A phenylalanine on one of the target's helices is the landmark of this site, with a run of hydrophobic helix and strand residues nearby and polar loops at the edges. The target is an ADP-ribosyl cyclase/cyclic ADP-ribose hydrolase from Fagaceae, and the design is a 63-residue minibinder. All structures and binding effects here are computed predictions, not experimental measurements.

Target sequence: MDFGTGSTSSSFPSTTFGYTYDVFLSFRGEDTRNNFVGHLYTALDNKGIYTFKDDEKLQRGTIIKSELFKAIEESRFAVVILSKDYASSSWCLIELAKIIECMEKTGLTVLPVFHYVDPSDVRHLRGFLKKAFAEHSVRFKDKKDEVKNWRAALVKVAEIAGWDLRDSSKYVTNQSIQGT

Starting binder: MISLEDFEKKNVIDPEVNREAFKRVTGTDDKSSFEEYSDEEREEIVDEAQKLQIEYLEKIILQ

Predicted structure:
């Protein structure tokens, strides 16, 4: 479903503000300690924040990338839970690459959450991330450009966190409209 | 068992939220004392930090 507040029209007139979901929630379900993702989802739901949670039921029938990408495109925010084994999942990396593309091209607001990982290790692909990409390079040797793009997406999402988390005055301000 | 280093990395969107959680549970903002607390007290600090980080996300999304 296409939404817009400006003059960009579709076959669907602007009946809602530019999105189907408030939040696209990207995570590796096996990594979240203390059921953080479950608590986050419940808290968002309790506030009426309509959240797309990518879980196993969406993968049961071999989810089509176009449906995943449409959900991301139709979201106002993407909350990305960057955990120890997030980068080990090519599905998560496919999601992340699309999330970053939308951030750069359509203005999707991305909120990274570093879940028991050092943002610097994500930016520099150290430790568990280094191991994950070594495995991806072997597994996806016929798709080197895609793996390179996954690396770039991780670096970019960690750079957002570097701005927002290290200097809280920049978290919202860097995303603000400049000037008058 | 969570260390001070791990606590500082837990769900870091805004590090001041974790400092506030530490202060609410312990009454001080001197995080260097984190590892002097019992396992149960450290778990309370971590649980409060998780709660406050979720509330912070809600505020960003709802604004």

That phenylalanine is the target's F36. The binder's fourth helix lies across it and continues toward the target's I49 and L111, while the end of the first helix and the following loop meet target residues V113 to Y116.

## Candidate 1: D14A+Q50E

The binder's D14 is a loop residue with no stable target contact, and Q50, in the fourth helix, rests against the target's F36. With both mutated, predicted affinity rises, and this becomes the working design.

E50 keeps F36 and adds a hydrogen bond to the target's H39, while A14 only grazes L165. The pose shifts, and the binder's I13 leaves the target's V113. The new hydrogen bond may help, but neither mutation is tested alone.

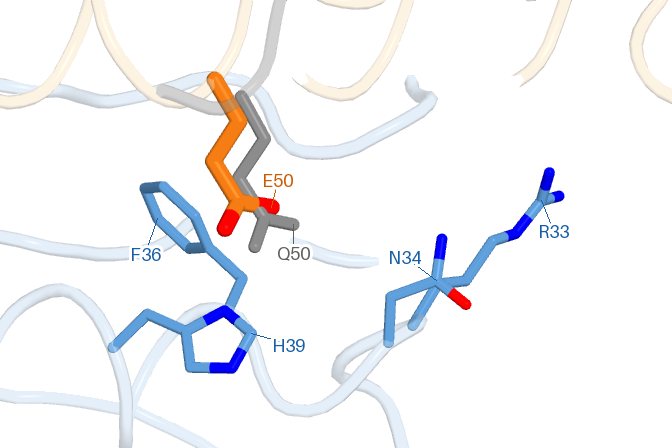
Q50E near target R33, N34, F36 and H39, with the old side chain gray, the new one orange and target residues blue. Here and below, any dashes link polar atoms that lie close in one sampled model; the description keeps to bonds found in a majority of the models.

## Candidate 2: L57I

L57, in the binder's fourth helix, sits against the target's L40, L111 and V113. Isoleucine leaves predicted affinity about the same, so leucine stays. I57 retains only L40, which suggests some tolerance in how a hydrophobic side chain fills this spot.

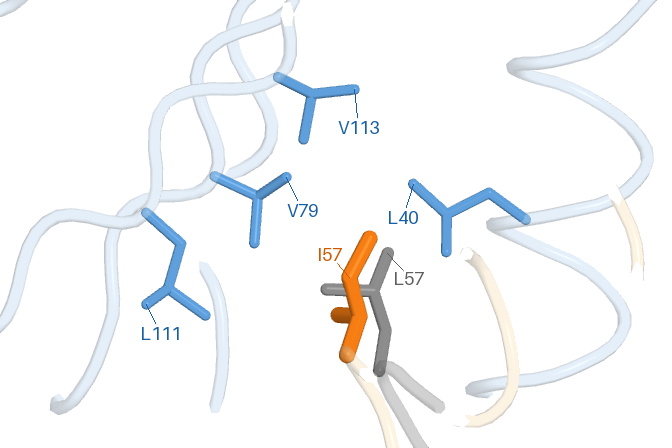
L57I with target L40, V79, L111 and V113.

## Candidate 3: N11W+E58R

The binder's loop residue N11 shares a backbone hydrogen bond with the target's F114, and E58, in the fourth helix, lies against the target's K47. The pair underperforms in silico and is dropped.

W11 contacts the target's F36, H115 and Y116, but the backbone bond is gone. R58 still touches K47, bringing like charges together. Either change could account for the loss.

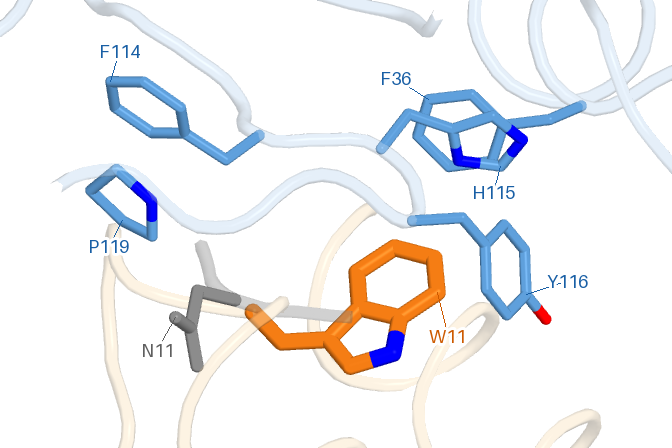
N11W among target F36, F114, H115, Y116 and P119.

## Candidate 4: V12I

V12, in the same binder loop, just brushes the target's L165. The predicted effect of isoleucine is neutral, and it is not kept. I12 reaches the target's F114 and P119, and neighbouring I13 regains V113, so the contacts alone do not explain the lack of benefit.

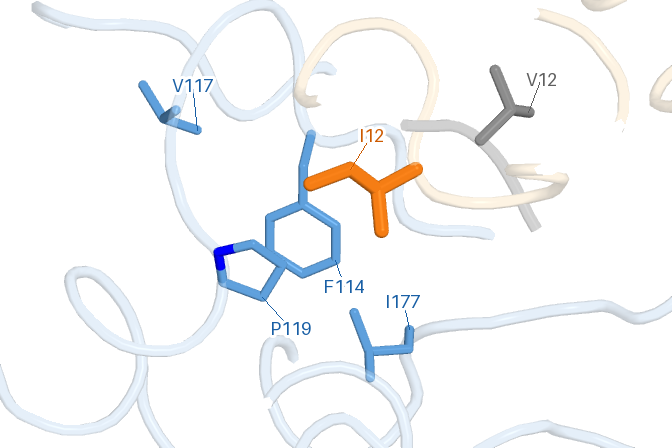
V12I near target F114, V117 and P119, with the old binder laid onto the new pose.

## Candidate 5: E58D+Q63H

The binder's E58 leans on the target's K47, while its terminal Q63 has no lasting partner. By the model, this candidate is far less likely to bind, and the working design stands.

No reliable pose emerges, so there are no new contacts to read. Aspartate is shorter than glutamate and a poorer helix former, which might matter, but its effect cannot be separated from that of H63.

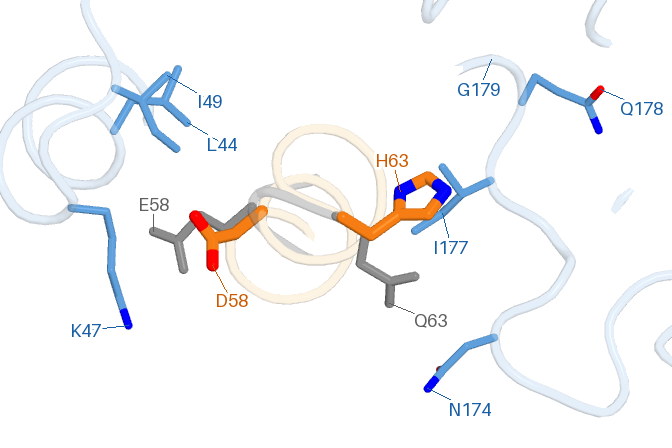
E58D+Q63H laid onto the earlier design's pose, near target L44, K47, I49, N174 and I177.

## Candidate 6: K59A

K59, in the binder's fourth helix, makes only glancing contact with the target's N174. Predicted affinity is essentially unchanged with alanine, and lysine is retained. A59 has no steady partner, so the position appears to contribute little to the interface.

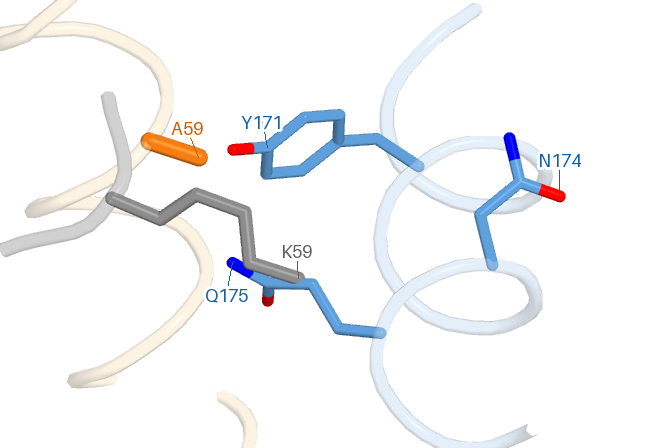
K59A with target Y171, N174 and Q175.

## Candidate 7: I60Q+I61S

Near the end of the fourth helix, I60 touches the target's L111, and I61 nestles among its V23, I49 and F77. Predicted affinity falls sharply, and both mutations are discarded.

The binder can no longer be placed with confidence. Polar side chains are probably a poor cover for this hydrophobic patch, although the share of each mutation is unknown.

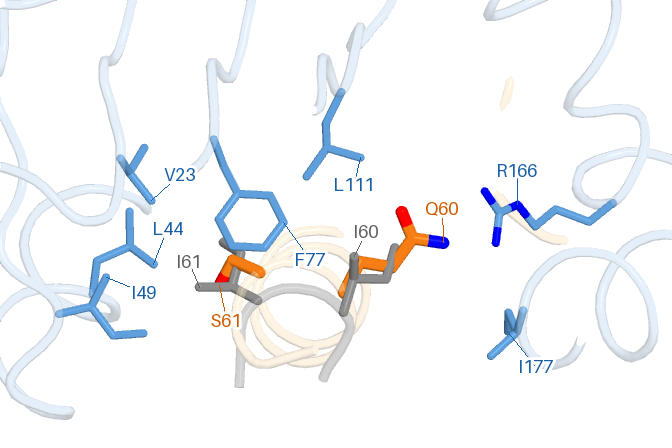
I60Q+I61S with target V23, L44, I49, F77 and L111.

## Candidate 8: K10V

K10, in the binder's first helix, lies against the target's Y116. The valine candidate outperforms the working design in silico and replaces it.

V10 still contacts Y116, but the pose shifts. The binder's I13 gains the target's P112 and F114, and its V46 gains R33. Meanwhile the binder's I2 loses Y116, and N11 loses its backbone bond to F114. A compact nonpolar side chain may suit the tyrosine ring, though the gain could equally come from the wider rearrangement.

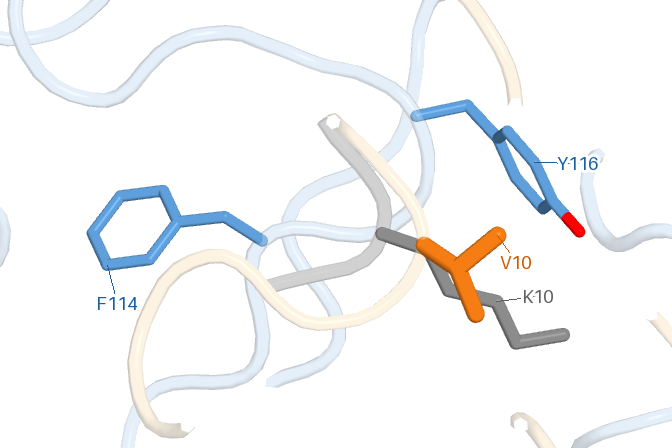
K10V beside target F114 and Y116.

## Candidate 9: V46A+E58I

Both positions are in the fourth helix, V46 against the target's R33 and E58 against its K47. Together the mutations make no appreciable difference to predicted affinity, and the pair is not carried forward.

A46 only skims the target's R33 and Y116, while I58 contacts A43 and K47. Hydrogen bonds appear from binder E43 to target R33, through backbone, and from binder D47 to target N34, and E50 settles against Y116. The mutations could each be neutral, or they could cancel.

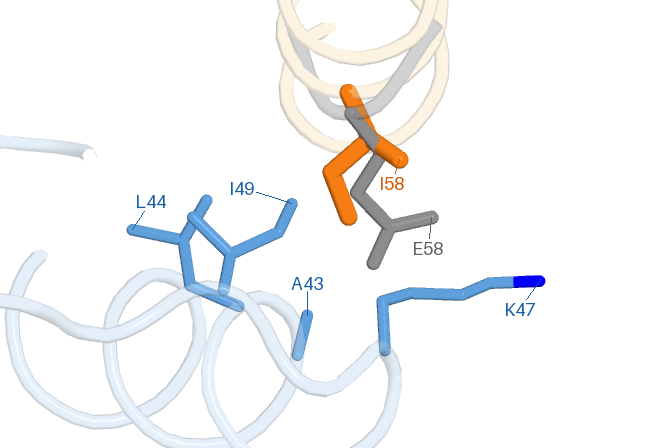
E58I, from the double mutation, with target A43, L44, K47 and I49.

## Candidate 10: E58I

Here V46 stays, and only E58, the neighbour of the target's K47, changes. Predicted affinity increases, and E58I joins the working design.

I58 contacts the target's A43, K47 and I49. Despite the lysine's charge, this spot seems to reward nonpolar packing, probably including the lysine's hydrocarbon stem. The comparison also suggests that V46A offset this benefit in the previous candidate.

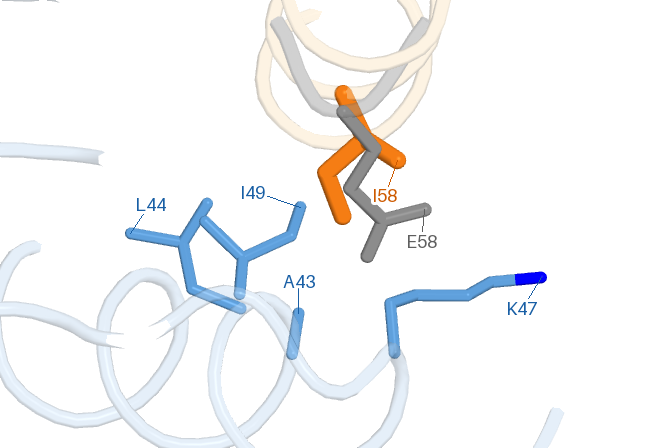
E58I alone, with target A43, L44, K47 and I49.

## Candidate 11: I13G

The binder's loop residue I13 now sits among the target's P112, F114, A161 and L165. The predicted effect of glycine is negative, so isoleucine stays. G13 keeps just a faint contact with L165. Removing the side chain probably costs a hydrophobic anchor and may loosen the loop.

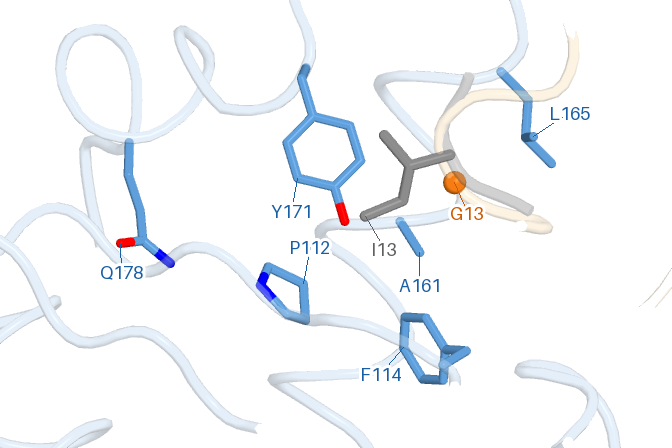
I13G with target P112, F114, A161 and L165.

## Candidate 12: E50R

In the working design, E50 lies against the target's R33 and F36, forms a salt bridge with R33 and hydrogen-bonds to Y116. Arginine makes the binder much less likely to bind, by the model, and is rejected.

The pose is different, with R50 against the target's F12 and F77 and paired with D22. Repulsion from R33 plausibly disfavors the original arrangement, and the new salt bridge does not appear to compensate.

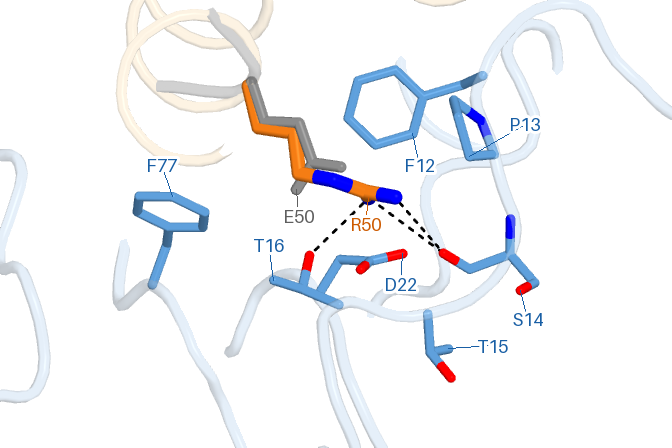
E50R near target F12, D22 and F77, with the old binder laid onto the new pose.

## Candidate 13: E50N

The same glutamate, partner to the target's R33, F36 and Y116, becomes a shorter, neutral asparagine. Predicted affinity decreases steeply, and E50 remains.

N50 keeps only F36. The pose shifts, the binder's V46 and D47 lose their packing and salt bridge, respectively, with R33, and I13 loses F114. Since a neutral residue also does badly, repulsion cannot be the whole story. In this pose, glutamate's charge and reach probably hold the surrounding network together.

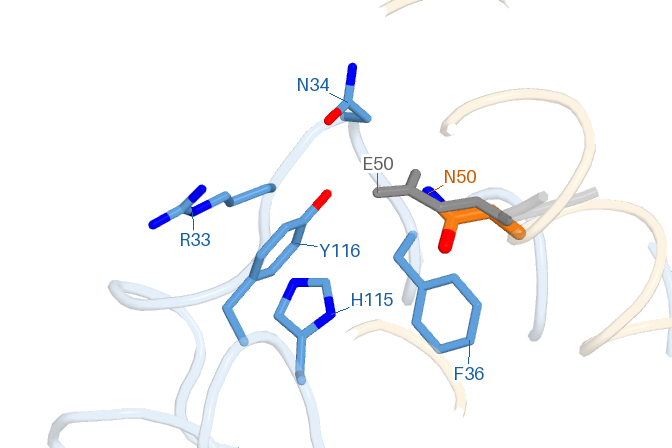
E50N with target R33, N34, F36, H115 and Y116.

## Candidate 14: L62Q

L62, at the end of the fourth helix, touches the target's I49. Glutamine underperforms in silico and is not adopted. Q62 still touches I49, so no lost partner explains the result. A polar amide may simply be a poorer match for isoleucine.

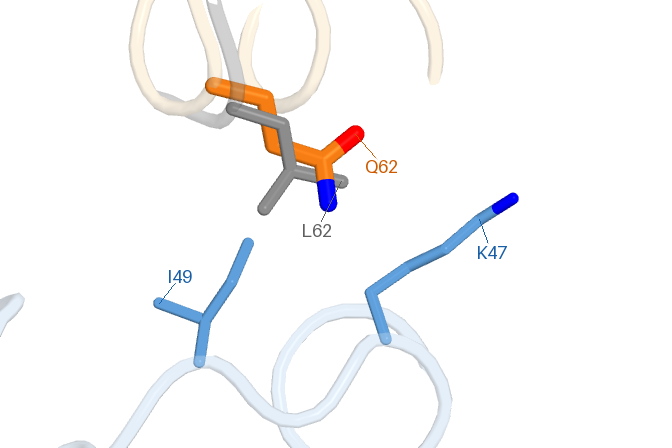
L62Q beside target K47 and I49.

## Candidate 15: E43Q+I60F

Early in the fourth helix, E43 grazes the target's R33, and near the far end I60 contacts its L111. Predicted affinity falls, leaving the working design unchanged.

Q43 has no stable contact, F60 reaches the target's F77 as well as L111, and I58 gains L44. However, V46 loses the target's R33, and both D47 and E50 lose their salt bridges to it. That disruption may outweigh the added packing, though either mutation could cause it.

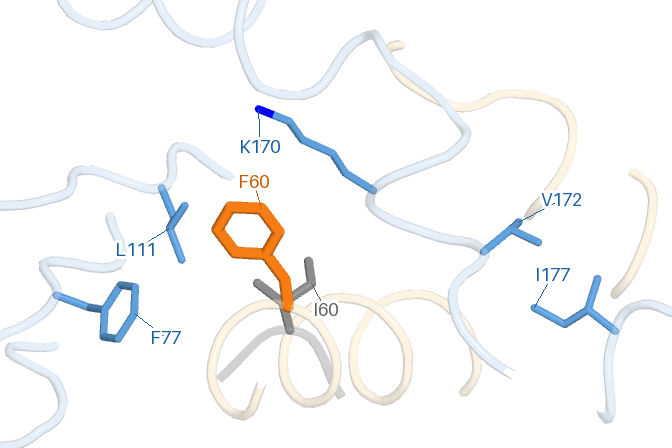
I60F with target F77, L111, K170, V172 and I177.

## The final design

The best design is candidate 10, carrying K10V+D14A+Q50E+E58I. It far outperforms the starting binder in silico, and its interface is predicted with confidence.

Final binder: MISLEDFEKVNVIAPEVNREAFKRVTGTDDKSSFEEYSDEEREEIVDEAEKLQIEYLIKIILQ

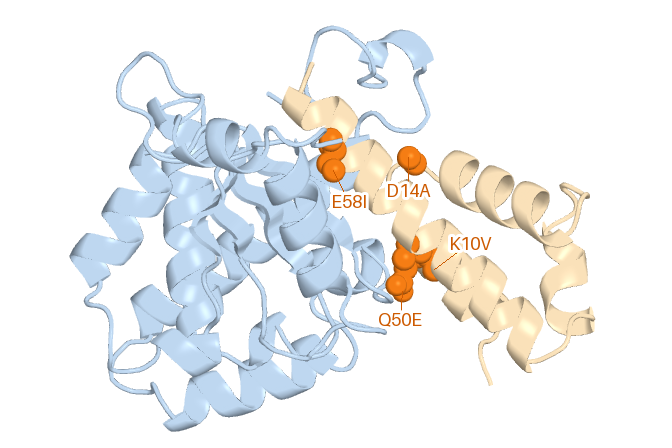
The final complex, with the target pale blue, the binder pale orange and side chains that differ from the start as orange spheres.

## What this target wants

The predictions favor a helix with a continuous hydrophobic face. Binder I54 and L57 cover the target's F36, L40, L111 and V113, while I58, I60, I61 and L62 extend the face over A43, I49, V23 and F77. Isoleucine is preferred to glutamate at 58, even beside the target's K47. Position 57 tolerates isoleucine, and 59 tolerates alanine.

Earlier in that helix, they favor acidic side chains facing the target's R33, with glutamate at 50 supported by D47 and the packing of V46. On the first helix and its loop, they favor valine at 10 against the target's Y116 and a substantial hydrophobic side chain at 13 against P112 and F114.

The changes to avoid are arginine or asparagine at binder position 50, glycine at 13, glutamine at 62, and polar residues at 60 and 61 together. Arginine and aspartate at 58 are suspect, though each appears only alongside another mutation. Extra contacts alone do not reliably raise predicted affinity, particularly when the network around the target's R33 is lost in exchange.